The target is 2-amino-4-hydroxy-6-hydroxymethyldihydropteridine pyrophosphokinase from Desulfobacterales.

Target sequence: MNPSGGKHIVYIATGSNIGDGLANCRDGIAALGRRESVEVGQCSHFYRSAPVGYADQPWFINAVFRIRTDMSPRLLLKTLKAVESDAGRDLSGIRFGPRVLDFDIIFFNDEIIDTDDLIVPHPRMHQREFVLRPLCDLSPDFIHPVLKKSIRELLEVSVSREHPCVRIPDTQSMVISCV

Starting minibinder sequence: GPEEITRRGEEALEALRDTKEPRLRMLPRYLRQYLGSAAYYRARAEVSGDAARDMELYYSKIATATELIRIIRRVQ

Structure prediction before any mutation:
């Protein structure tokens, strides 16, 4: 019997562009990992990326991490939103404004979910270097269940000058703070 | 050309309009995104100080949309 039988493998993108973005993301992942039903696995390198849509805000810190959980997709989404809220999401913000902590479900197993409140795979991940590059740190050969392309292939097509994405040197950023 | 890809895209979207298959419902969503992005960069190139970069992005989105159209036709 697989010891992780019945548990889902979920990839979650995280980002922050207010305050200490690395600390915000690390603290958010740690807070999520304190939940009994969530086992945090590997975290990607961290990246700096240009903001989408609102050009005069700070660059984002971005990463992707993998968890194991027996939560349903909807319960996980609710849990992620609770962690975001506890982190002090900027409630005065304009659309696309600065965010203390953001989580997005990227993949939930190889499932395709299309409901009013949740779309998985994330509907824009395949066009976003700041999601694809961290995903490649974890699982470059994972096959996108809709596009039937590996993450590596999707990154190659999406690598452009549209949204520059720069890896942060990670001697301390990946291992210690995520788990 | 660009107008032919747009036309082929519209035909592919119509072919999948009523599907209930989850993957086939997602493909039109992605195709609309790529075609919309292509139109955006094409329009921006006309007024941009860096038209070459915008056209490069346009061609990238068109190539992806073309591949998506091919995938949609194959699953029909």
């Amino acid at each position: 019997m697989n010891p992780s039988g019945g548990k889902h493998i979920v990839y979650i993108a995280t980002g922050s562009n207010i305050g200490d973005g690395l600390a915000n993301c690390r603290d958010g992942i740690a807070a999520l990992g304190r939940r009994e039903s969530v086992e945090v696995g590997q975290c990607s390198h961290f990246y700096r990326s240009a903001p989408v849509g609102y050009a005069d805000q700070p660059w984002f810190i971005n990463a992707v991490f993998r968890i194991r959980t027996d939560m349903s997709p909807r319960l996980l989404l609710k849990t992620l939103k609770a962690v975001e809220s506890d982190a002090g999401r900027d409630l005065s913000g304009i659309r696309f404004g600065p965010r203390v902590l953001d989580f997005d479900i990227i993949f939930f197993n190889d499932e395709i979910i299309d409901t009013d409140d949740l779309i998985v795979p994330h509907p824009r991940m395949h066009q976003r270097e700041f999601v694809l590059r961290p995903l490649c740190d974890l699982s470059p050969d994972f096959i996108h269940p809709v596009l039937k392309k590996s993450i590596r292939e999707l990154l190659e097509v999406s690598v452009s000058r549209e949204h520059p994405c720069v890896r942060i040197p990670d001697t301390q950023s990946m291992v210690i703070s995520c788990v | 050309g660009p107008e032919e890809i747009t036309r082929r895209g519209e035909e592919a979207l119509e072919a999948l309009r009523d599907t209930k298959e989850p993957r086939l419902r997602m493909l039109p969503r992605y195709l609309r995104q790529y075609l919309g992005s292509a139109a955006y960069y094409r329009a921006r190139a006309e007024v941009s100080g860096d038209a070459a970069r915008d056209m490069e992005l346009y061609y990238s989105k068109i190539a992806t949309a073309t591949e998506l159209i091919r995938i949609i036709r194959r699953v029909q």

All structures and binding outcomes described here were computed, not measured.

## Mutant 1: R23K

R23K, in the binder's helix 2, brought a large predicted loss. Arg23 had rested against the target's Ile112, Val146 and Lys148 and hydrogen-bonded to the Val146 backbone. With lysine, no reliable complex emerged. The charge was unchanged, so arginine's reach or hydrogen-bonding geometry probably mattered.

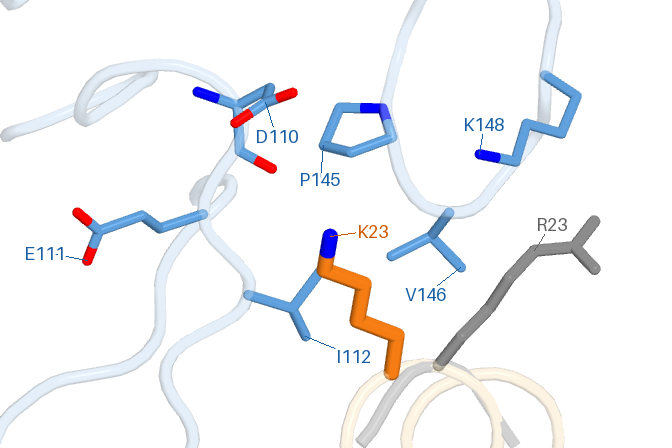
R23K overlaid on the earlier pose, with the old side chain gray, the new one orange, and target residues including Ile112, Val146 and Lys148 blue. In every panel, a dashed line is a polar contact in that particular model; only those that persist from model to model count as bonds in the text.

## Mutant 2: I71Q

I71Q, in helix 3, was expected to help and became the best design so far. Ile71 had only grazed the target's Leu147, and glutamine made no lasting contact, so a polar residue may simply have suited this peripheral site. Elsewhere, contacts shifted: binder Leu68 met target Leu147, and binder Gln33 took over from Tyr34 in hydrogen-bonding to target His126.

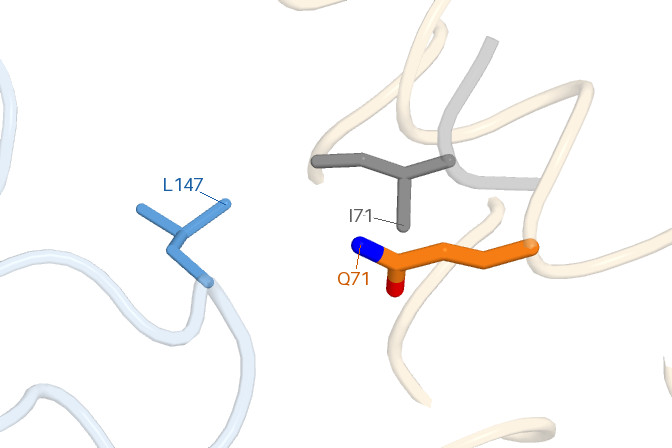
I71Q beside the target's Leu147.

## Mutant 3: R23W

R23W was predicted to be severely damaging. The binder could no longer be placed with confidence. A rigid indole probably could not imitate arginine's fit along the target's Ile112 and Lys148 while also bonding to the backbone.

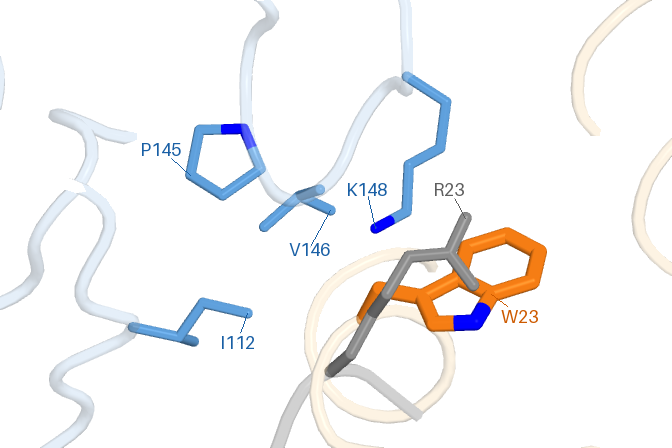
R23W with the target's Ile112, Pro145, Val146 and Lys148.

## Mutant 4: Y34H

Y34H, in helix 2, was far inferior by the score. Tyr34 had lain against the target's His126, Gln127 and Leu147, whereas the mutant had no dependable pose. Histidine's smaller, more polar ring may have covered that patch poorly.

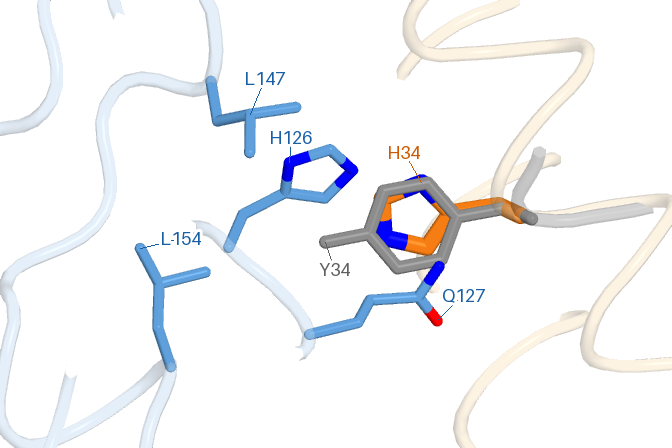
Y34H overlaid on the earlier pose, near the target's His126, Gln127 and Leu147.

## Mutant 5: P22K

P22K, in helix 2, gave a predicted gain and was carried forward. Lysine touched the target's Ile112 as proline had, so that contact did not explain the gain. Binder Glu67 gained a salt bridge to target Lys149, which may have outweighed the packing lost by binder Met26 and Leu27.

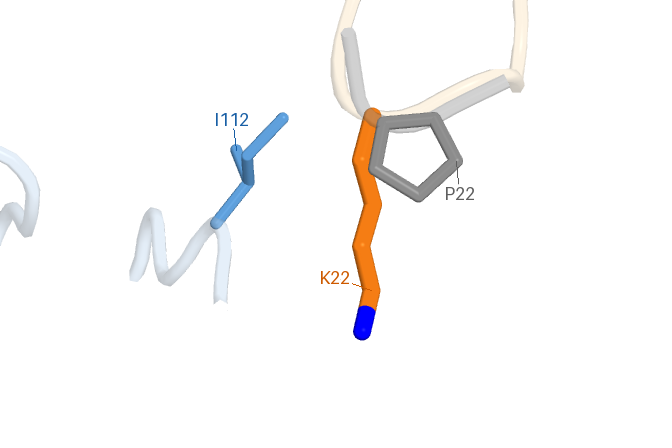
P22K beside the target's Ile112.

## Mutant 6: R29W, R53L and S60Y

Combining R29W in helix 2 with R53L and S60Y in helix 3 was expected to hurt badly. Position 29 exchanged a salt bridge to the target's Asp114 for packing against its Pro123. Leu53 met target Arg161, and Tyr60 kept serine's contact with target Val157. Losing the charge pair was a plausible cost, but none of these replacements was tried alone.

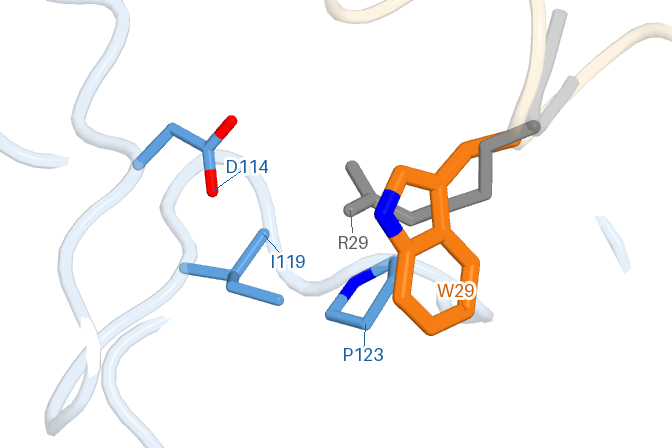
R29W with the target's Asp114, Ile119 and Pro123.

## Mutant 7: R23K, Y30F and S60Q

Together, R23K, Y30F and S60Q produced a large predicted loss. No convincing complex remained. Y30F removed the hydroxyl from a helix 2 ring that had sat against the target's His126, His144, Val146 and Leu147, while S60Q lengthened a side chain beside its Val157. R23K had already been damaging alone and may have been enough to cause the loss.

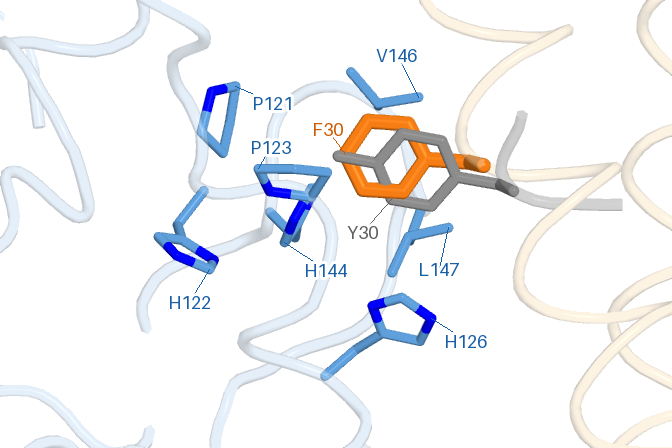
Y30F among target residues including His126, His144, Val146 and Leu147.

## Mutant 8: Y30S, R53V and L57I

The mutant carrying Y30S, R53V and L57I was much inferior by the score to the best design so far. Its placement was uncertain. Binder Arg53 and Leu57 had only brushed the target around Val159, so removing the well-packed Tyr30 ring seemed the likeliest cause, although that replacement was not isolated.

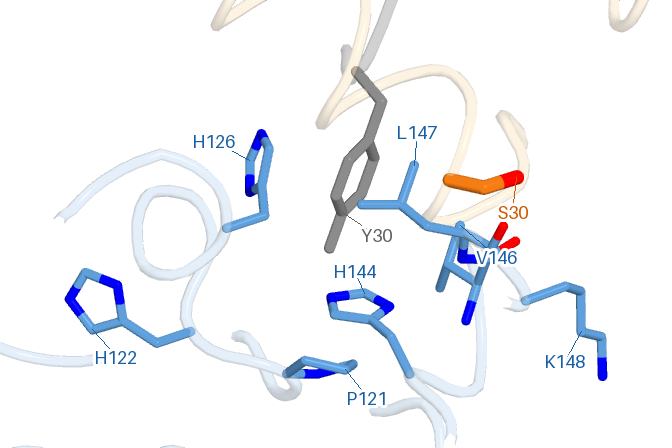
Y30S overlaid on the earlier pose, near the target's His126, His144, Val146 and Leu147.

## Mutant 9: E67D

E67D, in helix 3, was expected to hurt. The shorter acid kept the salt bridge to the target's Lys149. Binder Arg44 lost contact with target Glu162 while binder Leu27 regained target Val146, leaving no clear explanation.

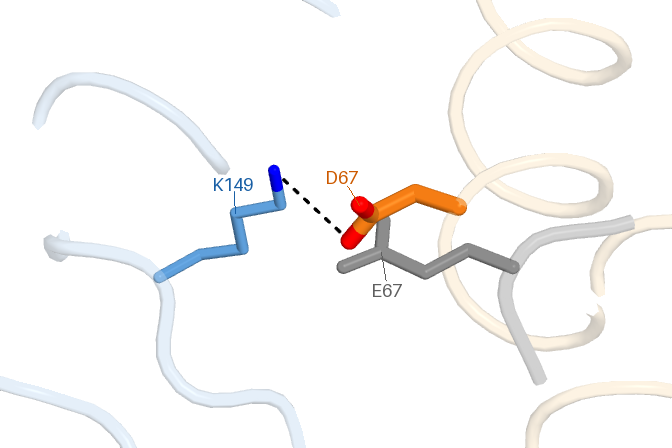
E67D beside the target's Lys149.

## Mutant 10: R23E

Reversing a charge with R23E was predicted to be highly damaging. Glutamate still touched the target's Ile112 and formed a salt bridge with its Lys148, where arginine had faced a like charge. However, it could not donate arginine's hydrogen bond to the target backbone, by then at Pro145, and binder Tyr34 and Ser37 lost contact with target Gln127. These losses apparently outweighed the better charge match.

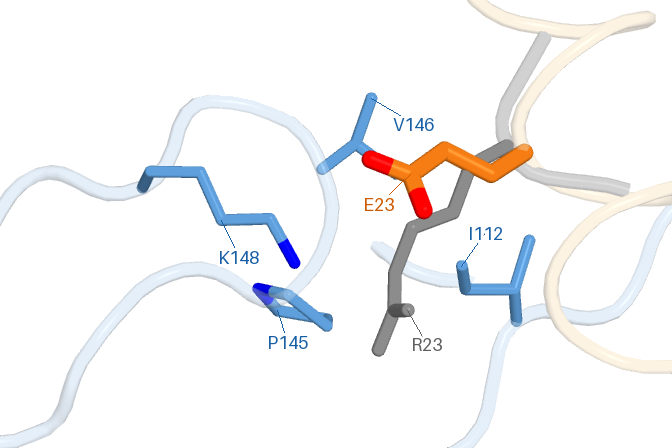
R23E with the target's Ile112, Pro145, Val146 and Lys148.

## Mutant 11: L57V

A predicted loss followed L57V, in helix 3. Leucine had lightly touched the target's Val157 and Val159, while valine reached only Val159. Its shorter reach or weaker preference for helices may have been responsible.

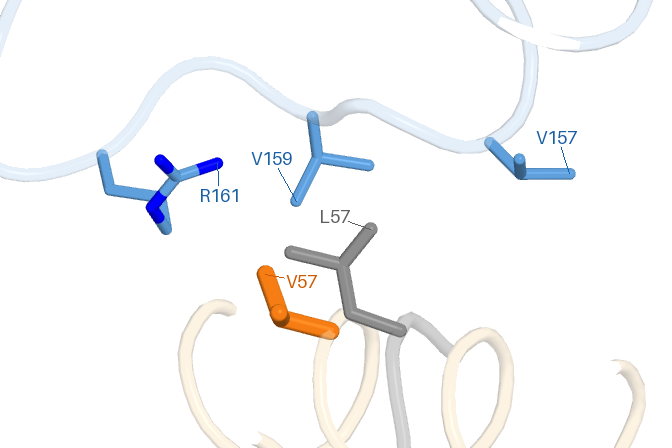
L57V with the target's Val157, Val159 and Arg161.

## Mutant 12: K22F

K22F was expected to hurt greatly. Lysine had leaned on the target's Ile112, but phenylalanine yielded no trustworthy pose. Although isoleucine would seem a natural hydrophobic partner, a site that accepted proline and lysine may not have accommodated a bulky aromatic ring.

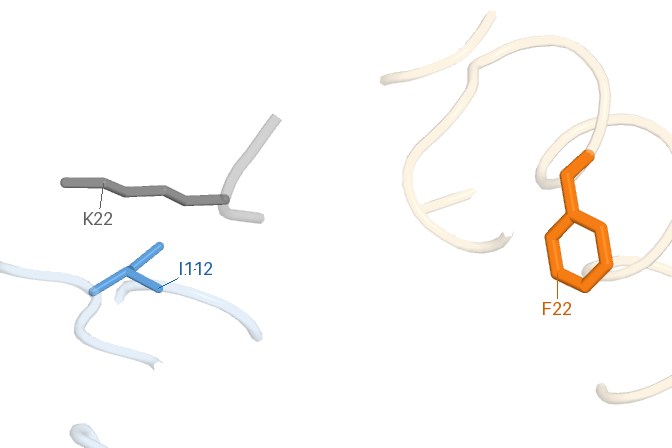
K22F overlaid on the earlier pose, beside the target's Ile112.

## Mutant 13: R23K

R23K, now made on the design carrying I71Q and P22K, again gave a large predicted loss. Arg23 had contacted the target's Ile112 and Lys148 and bonded to its Pro145 backbone. Lysine left the binding mode unresolved, reinforcing the inference that positive charge was not enough.

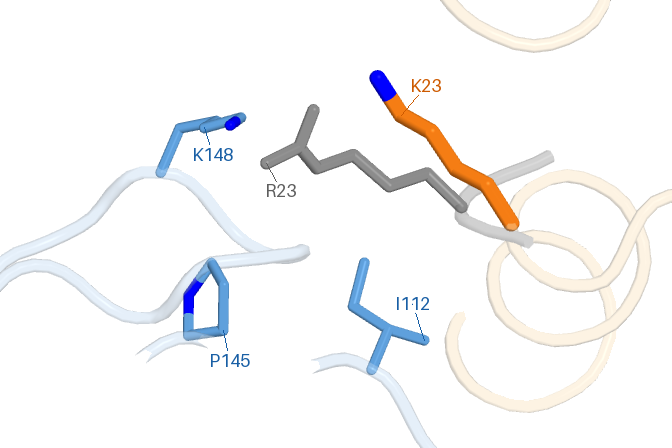
R23K with the target's Ile112, Pro145 and Lys148.

## Mutant 14: S37Q, T64S and E67D

S37Q in helix 2, with T64S and E67D in helix 3, was predicted to be advantageous, and all three were kept. Gln37 lay against the target's Gln127, to which serine had hydrogen-bonded. Position 64 moved its faint contact from target Lys149 to Val157, and Asp67 retained the Lys149 salt bridge. Since E67D alone had been unfavorable, the gain presumably came from one or both of the others, or from the combination.

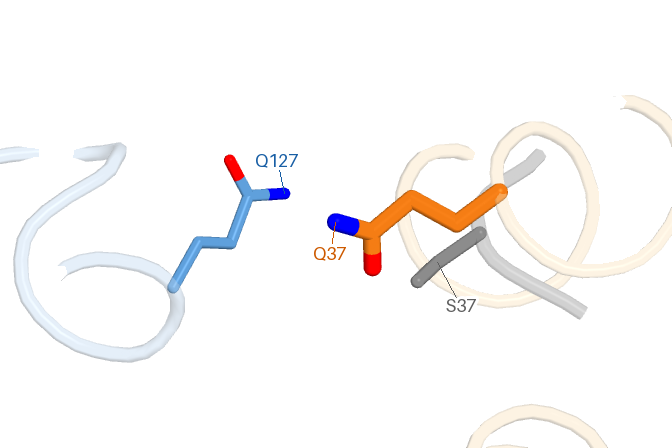
S37Q beside the target's Gln127.

## Mutant 15: K22Y, L27W and Q37G

K22Y, L27W and Q37G, all in helix 2, made a mutant far inferior by the score. The old residues had touched the target's Ile112, Val146 and Gln127, respectively, and the new ones gave no credible complex. Aromatic crowding or a helix loosened by glycine could have contributed, but their effects could not be separated.

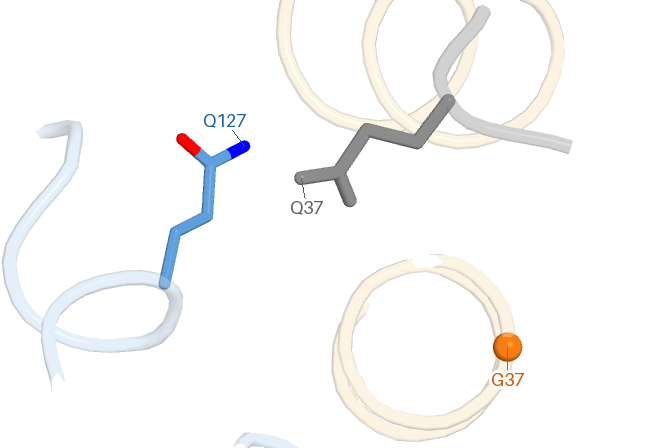
Q37G overlaid on the earlier pose, beside the target's Gln127.

## Mutant 16: M26H, S60Y and Q71W

M26H in helix 2, joined by S60Y and Q71W, was predicted to be very damaging. Met26 had rested on the target's Asp114 and Val146, Ser60 had skimmed its Val157, and Gln71 had by then formed a hydrogen bond to its Leu147 backbone. With rings at all three sites, the binder could not be positioned reliably, and no single replacement could be blamed.

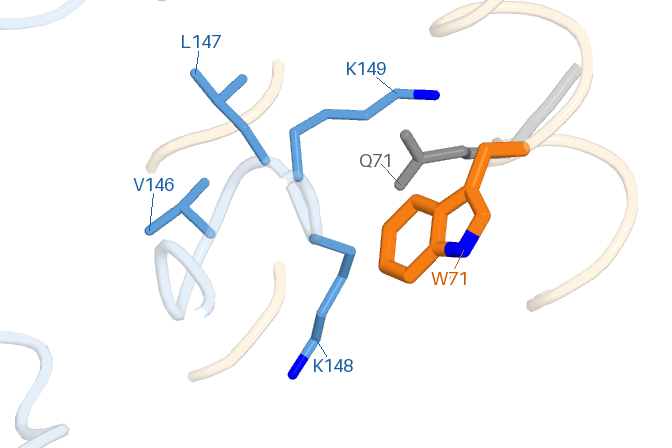
Q71W with the target's Val146, Leu147, Lys148 and Lys149.

## Mutant 17: R70E

R70E, in helix 3, was superior by the score and was retained. Neither residue made a persistent target contact, so direct interactions did not explain the gain. A more negative helix may have better complemented the target's Lys148 and Lys149 from a distance.

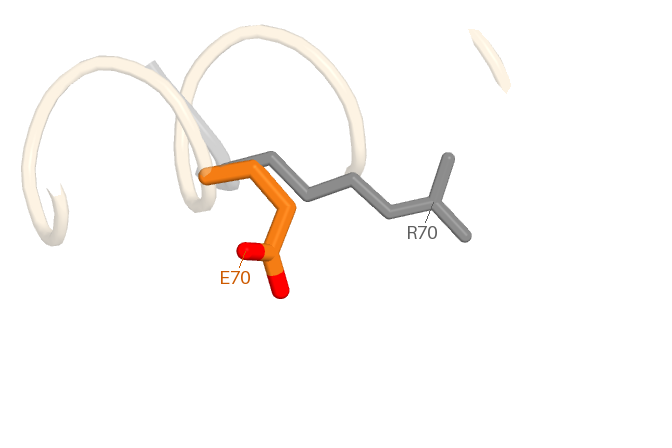
R70E, with no target residue close enough to be drawn.

## The resulting design

Mutant 17 was the best overall and far superior to the start by the score, with a confidently predicted interface. It carried P22K, S37Q, T64S, E67D, R70E and I71Q.

Final sequence: GPEEITRRGEEALEALRDTKEKRLRMLPRYLRQYLGQAAYYRARAEVSGDAARDMELYYSKIASATDLIEQIRRVQ

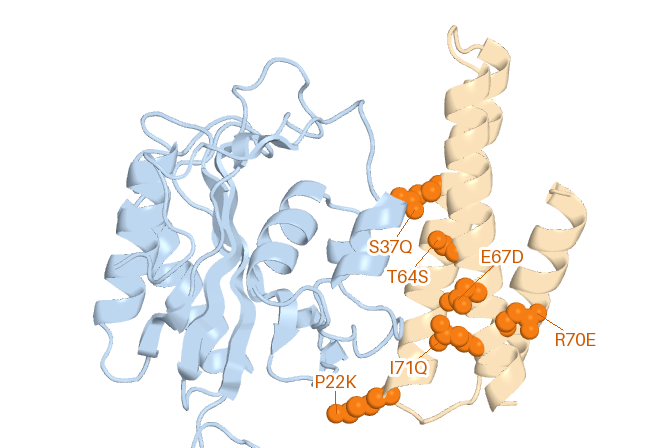
The final complex, with the target pale blue, the binder pale orange, and side chains that differ from the start as orange spheres.

## What the predictions favored

Helix 2 carried most of the modelled interface. The predictions favored arginine at binder position 23, bonding to the target backbone at Pro145 or Val146, and tyrosine at 34, against target His126. Evidence from combined replacements also supported keeping Tyr30 on the target's histidine and hydrophobic patch, nonpolar Met26 and Leu27 on its Val146, and Arg29 opposite its Asp114. Binder glutamines 33 and 37 supplied polar partners for target Gln127.

On helix 3, the preferred design kept leucine at 57, an acid at 67 facing target Lys149, glutamate at 70 and glutamine at 71. The predictions argued against lysine, tryptophan or glutamate at 23, histidine at 34, phenylalanine at 22 and valine at 57. Every mutant that introduced phenylalanine, tyrosine or tryptophan suffered a large predicted loss, though often alongside other replacements. The predicted gains came from polar or charged replacements around an otherwise preserved core of contacts.